Biochemist: Which surface of the target does the binder cover?

Structural biologist: A mostly helical face of a flagellar synthesis protein from Oxalobacteraceae, with a neighboring loop. It mixes hydrophobic and charged side chains. Nothing here is measured: the structures and all effects on binding are a model's predictions.

Biochemist: The target sequence is: MDSHEVLSLYESVADITRQMLDAARVGNWEQLAELESRCSTQVAMIKDGEPSAAMTGVVRERKVKIIRKILEDDRQIRDITEPWMARLTTIMNNASNDRNAAQTNPTS

The starting binder, a nanobody, is: EVQLVESGGGLVQAGGSLRLSCVASGITADVDVMAWYRQPPGNERDWVATIIPKYLNYADSVKGRFTVSRDNAKNTLYLQMNSLEPEDTATYYCWDPLTEIWGQGTLVTVSS

Predicted starting complex, target first:
């Protein structure tokens, strides 16, 4: 896979990641899940071998810039979703404890 | 200064399992975007796996046998290697594409 093909795939991942951030900001969880699936498909196509030998100068700088953009957008997606996931874990733990107590004392 | 330190290598029988660790230290090392490479004795360095936020990509030769995971709190990247074959014998490196820094490597030897 040449450096332009690798760069194009990273650009596609960056674009999809931005769309995921937009979906997360408005709470469109169905679109977020669809975008994750599309992003996974693009990432699976990346065959990024020894890139320093094939990727120099402007192309390398472009790749670094794209990866930093992906990291920044992903961090913002996590800031939106992680508090929600932590709350779900707490709710599930409380529900599990209530279920266990009910089975131990079936009179309730 | 960014450092990557691999560990967990050793001698293992074919069919066995091993978990490698890559601890990233220093400014801006980010285990969310990293890769694993390996260098068999006397050969060129081969790509093994790449992690990008929420997504993992593996070389065909290791799909289904190797799994990358991370612990962001410890800034550590893991490579779980199952069903090891003698052809997996190599020095394993983690690589940071942002700084282009390599770790020192950890040797994995798989005996038949």
């Amino acid at each position: 896979m040449d450096s332009h093909e690798v760069l194009s795939l990273y650009e596609s991942v960056a674009d999809i990641t931005r769309q995921m951030l937009d979906a997360a900001r408005v709470g469109n969880w169905e679109q977020l899940a669809e975008l994750e699936s599309r992003c996974s498909t693009q990432v699976a196509m990346i065959k990024d071998g020894e890139p320093s030998a094939a990727m120099t100068g402007v192309v390398r700088e472009r790749k670094v810039k794209i990866i930093r953009k992906i990291l920044e957008d992903d961090r913002q997606i996590r800031d939106i979703t992680e508090p929600w996931m932590a709350r779900l874990t707490t709710i599930m733990n409380n529900a599990s404890n209530d279920r266990n107590a009910a089975q131990t004392n079936p009179t309730s | 200064e960014v450092q990557l330190v691999e560990s967990g290598g050793g001698l293992v029988q074919a069919g066995g399992s091993l978990r490698l660790s890559c601890v990233a230290s220093g400014i801006t090392a980010d285990v969310d975007v990293m890769a694993w490479y390996r260098q068999p004795p006397g050969n060129e360095r081969d790509w093994v796996a790449t992690i990008i936020p929420k997504y993992l990509n593996y070389a065909d030769s290791v799909k289904g046998r190797f799994t990358v995971s991370r612990d962001n709190a410890k800034n550590t990247l893991y490579l779980q290697m199952n069903s090891l074959e003698p052809e997996d014998t190599a020095t394993y490196y983690c690589w940071d594409p942002l700084t282009e820094i390599w770790g020192q490597g950890t040797l994995v030897t798989v005996s038949s």

Numbering is sequential along each chain, with no antibody scheme. Each step makes one change in the best binder so far, the parent. What does Y to L at position 55, in CDR2, do?

Structural biologist: It is expected to hurt. Leucine gives up the aromatic ring and hydroxyl, but neither binder has a reliably placed complex, so I cannot point to a lost contact.

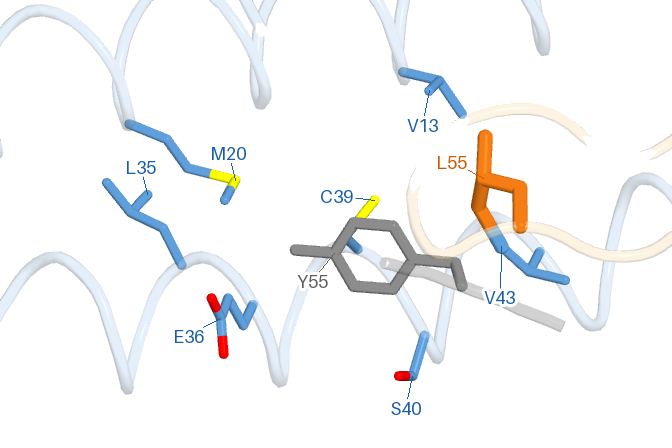
Y to L at position 55, with the old side chain gray, the new one orange and target residues, including E36, C39 and V43, blue. Dashes in these pictures mark polar contacts in a single prediction; the text follows the consensus of the predictions, so the two can differ.

Biochemist: And N to R at position 57, in the same loop?

Structural biologist: That should hurt too. A short, neutral amide becomes long and positive, and the binding mode stays uncertain.

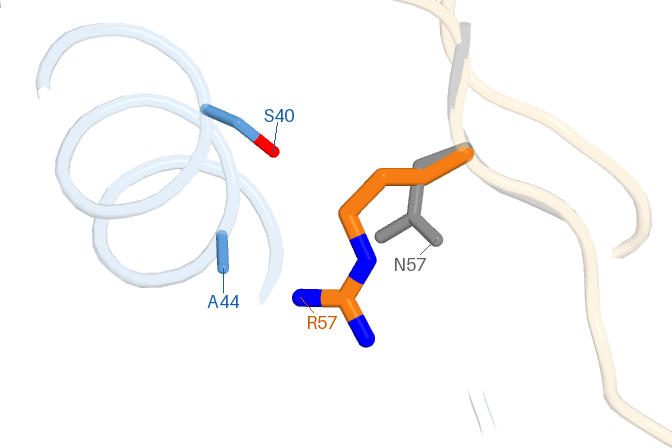
N to R at position 57, with target S40 and A44.

Biochemist: What about D to F at position 32, in CDR1?

Structural biologist: The prediction is that it hurts. Trading a charge for an aromatic ring produces no dependable interface.

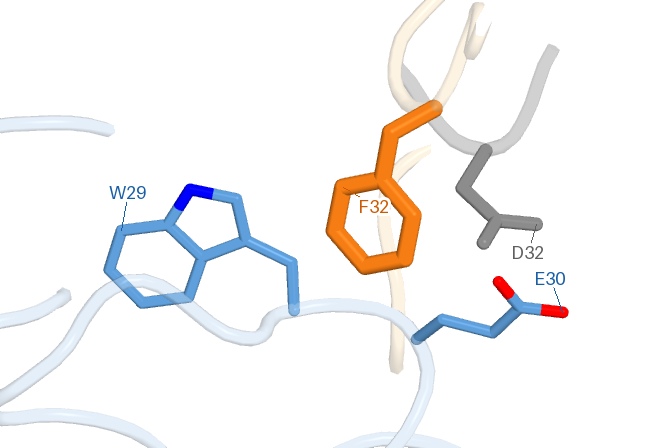
D to F at position 32, with target W29 and E30.

Biochemist: Y to I at position 58, in CDR2?

Structural biologist: I expect it to make little difference. With the ring or the branched chain, placement is unresolved, and the parent stays.

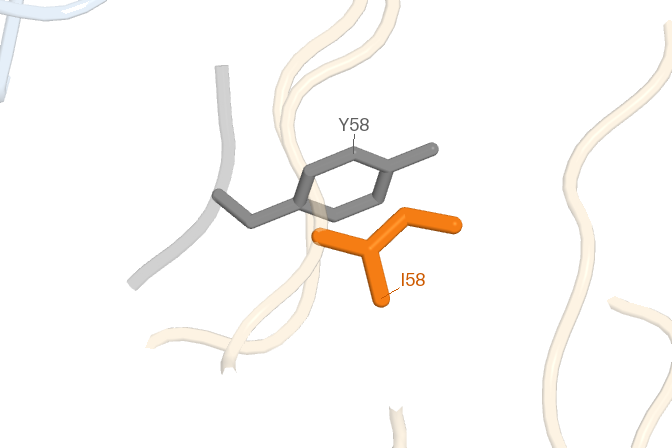
Y to I at position 58, with no target residue close enough to draw.

Biochemist: How does V to R at position 33, in CDR1, fare?

Structural biologist: It is expected to hurt. A small hydrophobic group becomes large and charged, though no trustworthy contacts show whether that is why.

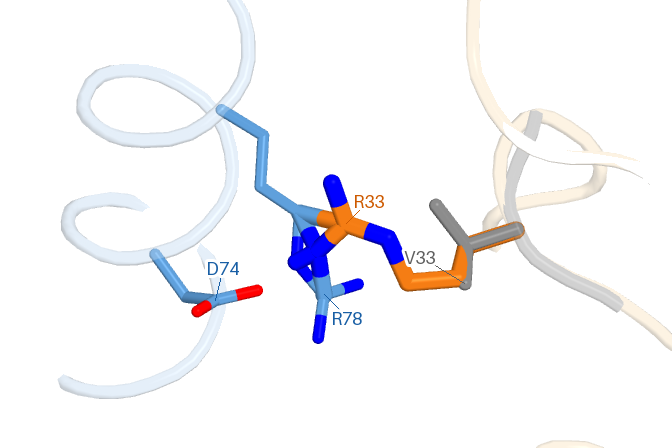
V to R at position 33, with target D74 and R78.

Biochemist: Suppose we take Y to W at position 55.

Structural biologist: That is predicted to hurt, like leucine. The larger ring leaves the binder unsettled.

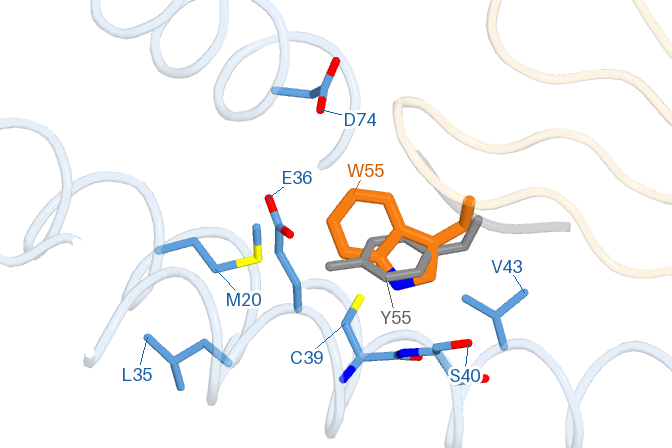
Y to W at position 55, with target residues including M20, E36 and D74.

Biochemist: And Y to G at position 55?

Structural biologist: The expected effect is about neutral, so tyrosine stays. Removing the side chain is tolerated while two hydrophobic replacements are not, which these uncertain complexes cannot explain.

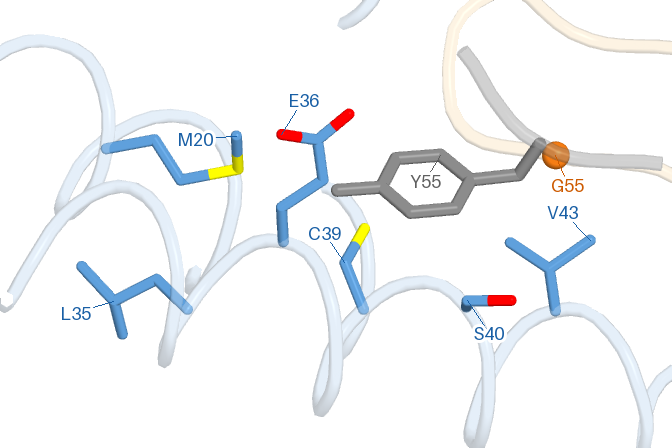
Y to G at position 55, with target residues including E36, C39 and V43.

Biochemist: In CDR3, what of W to P at position 95?

Structural biologist: Expect it to hurt. Proline removes a large ring and a backbone hydrogen-bond donor, but there is no reliable interface to interpret.

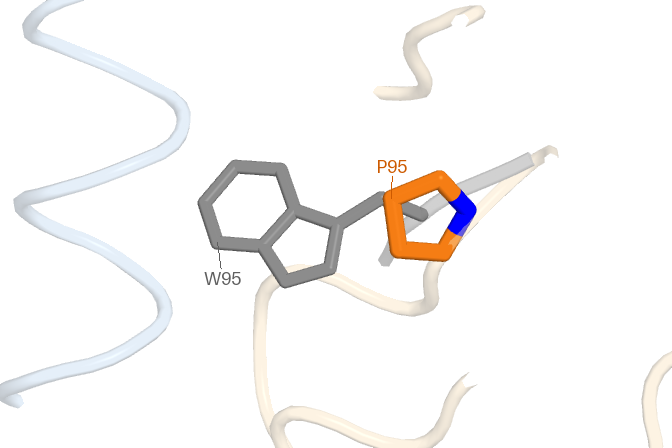
W to P at position 95, with no target residue close enough to draw.

Biochemist: P to Y at position 53, in CDR2?

Structural biologist: This is expected to hurt. It frees the backbone and adds bulk, without settling where the binder sits.

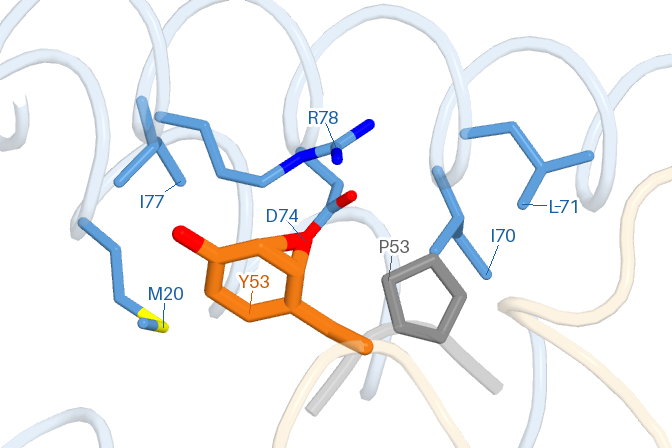
P to Y at position 53, with target residues including L71, D74 and I77.

Biochemist: Next door, I to V at position 52?

Structural biologist: Losing that one carbon is predicted to hurt. The complex is too uncertain to say why.

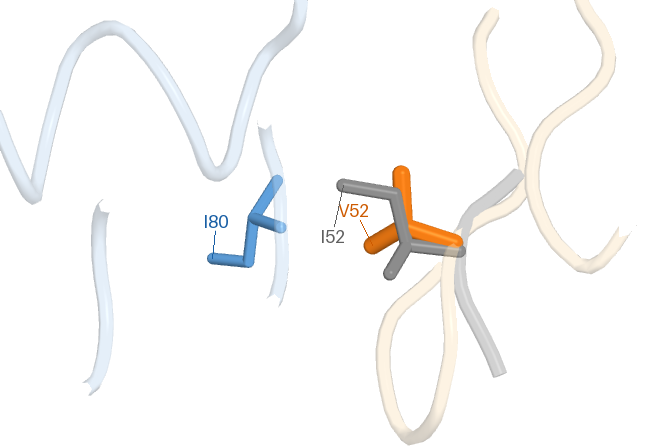
I to V at position 52, with target I80.

Biochemist: What happens with D to Q at position 30, in CDR1?

Structural biologist: It should hurt. The side chain lengthens and loses its charge, with no dependable partner before or after.

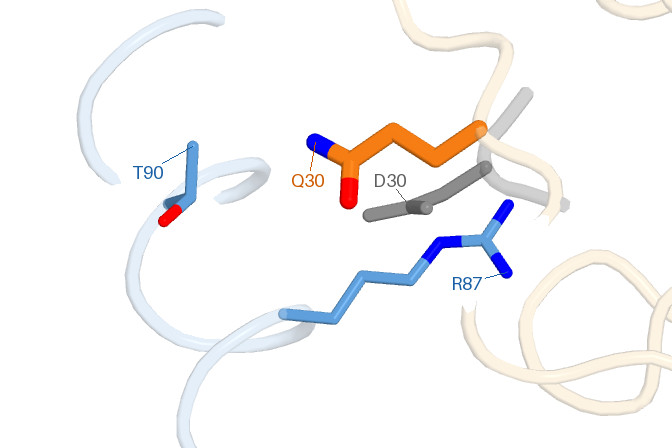
D to Q at position 30, with target R87 and T90.

Biochemist: And W to E at position 95?

Structural biologist: Like proline, it is expected to hurt. Both discard the ring, which may matter, although neither gives a complex firm enough to show it.

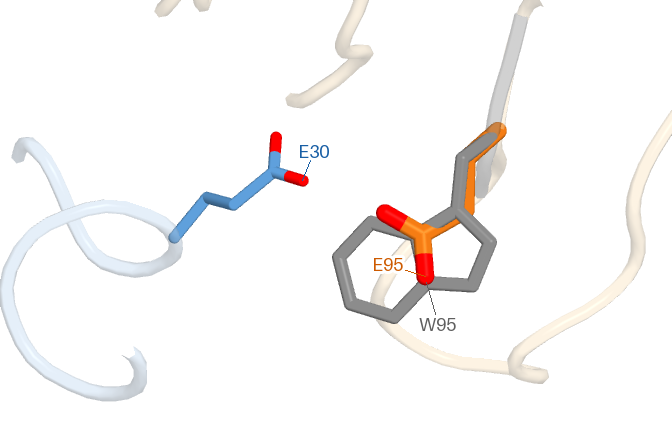
W to E at position 95, with target E30.

Biochemist: What about T to G at position 28, in CDR1?

Structural biologist: That is expected to help, and it becomes the parent. The binder now has a definable position on the target, yet its G28 makes no consistent contact. Glycine allows backbone angles that threonine disfavors, so my inference is that it lets the loop take a more suitable shape.

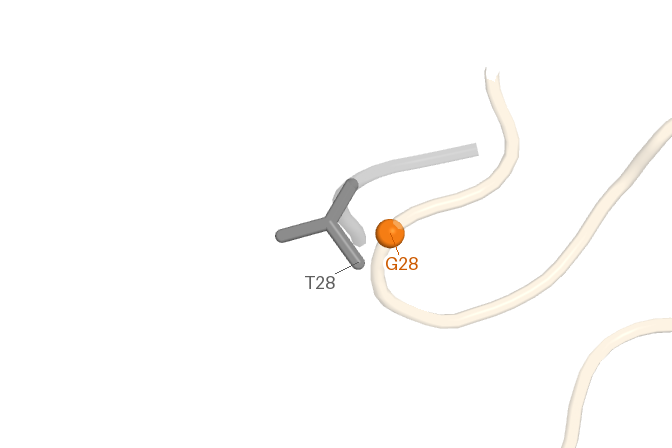
T to G at position 28, with no target residue close enough to draw.

Biochemist: With G28 in place, K to R at position 54, in CDR2?

Structural biologist: It is predicted to hurt. The parent's lysine forms a salt bridge with target D74 and rests against target I77. With arginine, the binder's placement becomes uncertain. The charge is unchanged, so the broader tip may fit poorly in this parent's loop.

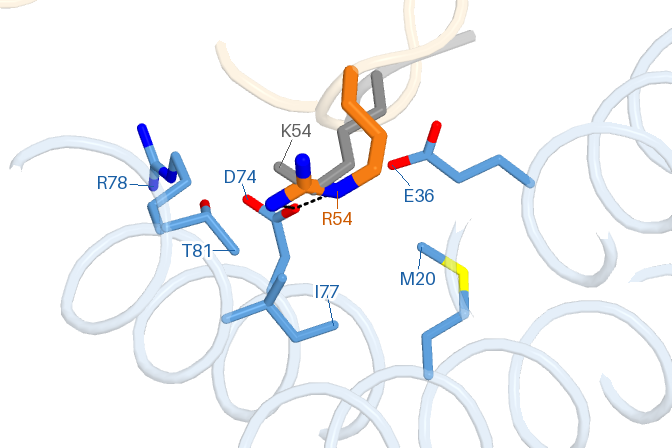
K to R at position 54, with target residues including E36, D74 and I77.

Biochemist: E to D at position 100, in CDR3?

Structural biologist: That is expected to hurt badly. The glutamate lies against target R60 and forms salt bridges with both R60 and K63. With aspartate, no reliable complex remains. Being one carbon shorter, it probably cannot bring the same charge within reach.

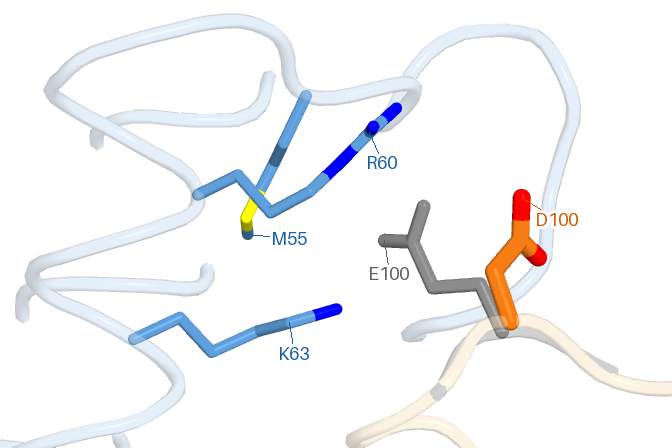
E to D at position 100, with target M55, R60 and K63.

Biochemist: And V to I at position 33?

Structural biologist: I expect that to hurt. Valine nestles against target I67 and L71, whereas isoleucine leaves the placement in doubt. Arginine, also larger, was unfavorable earlier, so space here may be tight.

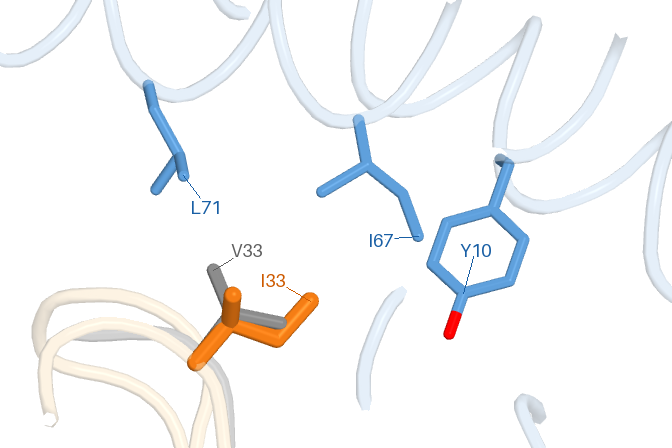
V to I at position 33, with target Y10, I67 and L71.

Biochemist: What does P to A at position 53 do?

Structural biologist: It is expected to help a great deal, and we carry it forward. Proline touches target L71 and D74, while alanine keeps only D74. Elsewhere, binder G28 gains a backbone hydrogen bond to target R68, binder L98 gains one to target R60, and binder K54 gains a salt bridge with target E36. Binder E100 loses its bridge to R60. I infer that a small, less constrained residue lets the whole binder reseat. Tyrosine, on the earlier parent, also removed the constraint but may have been too bulky.

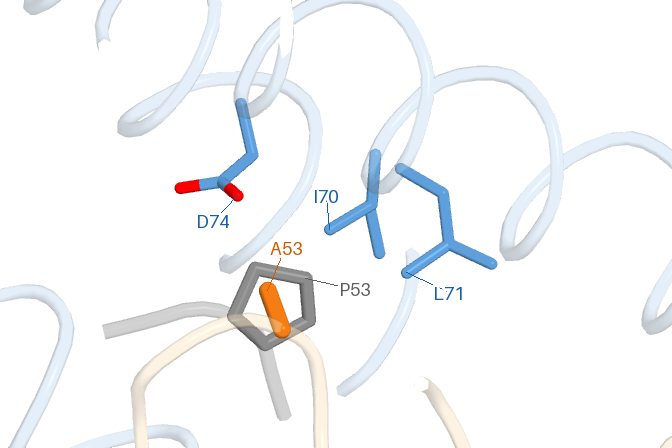
P to A at position 53, with target I70, L71 and D74.

Biochemist: On this parent, with G28 and A53, what about K to R at position 54?

Structural biologist: Now it is expected to help, and it is kept. Lysine here leans on target E36 and pairs with its charge. Arginine does both and adds a salt bridge to target D74, while binder D30 gains contact with target L71. Its broad guanidinium group can span two carboxylates. The same change was unfavorable beside P53, so alanine probably lets the loop position it.

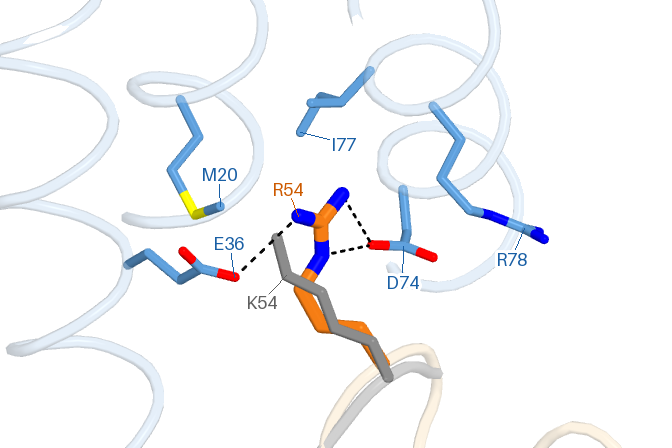
K to R at position 54, with target residues including E36, D74 and R78.

Biochemist: Which design is best overall?

Structural biologist: The one with G28, A53 and R54. It is predicted to be far better than the start, with a confidently modelled interface. Its sequence is: EVQLVESGGGLVQAGGSLRLSCVASGIGADVDVMAWYRQPPGNERDWVATIIARYLNYADSVKGRFTVSRDNAKNTLYLQMNSLEPEDTATYYCWDPLTEIWGQGTLVTVSS

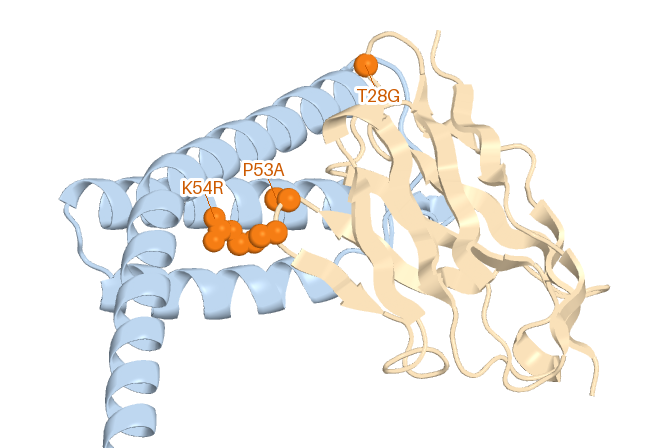
The whole final complex, with the target pale blue, the binder pale orange and the side chains that differ from the start as orange spheres.

Biochemist: So what does this target want from a binder?

Structural biologist: The predictions favor a hydrophobic center flanked by well-placed charges. In the center, binder V33 meets target I67 and L71, and binder L98 meets target V64 and I67. On one flank, binder R54 bridges target E36 and D74. On the other, binder E100 pairs with target K63 and hydrogen-bonds to the backbone of target M55.

Binder Y55 covers target E36, C39, S40 and V43, with binder I52 also against V43. Binder W95 and framework Y37 meet the target's loop around G49. Changes at 52, 55 and 95 were only tried before the binder had a clear placement, so the side-chain preferences there are less certain.

The predictions also favor glycine at binder position 28 and alanine at 53, apparently for loop shape, with backbone hydrogen bonds from binder G28, P97 and L98 to target R68, K63 and R60. Two like-charge pairs remain, binder R70 near target R78 and binder E100 near target D48, and whether they cost anything is unknown. In the binder, the predictions argue against enlarging V33, shortening E100, putting tyrosine at 53, or using arginine at 54 while proline is still beside it.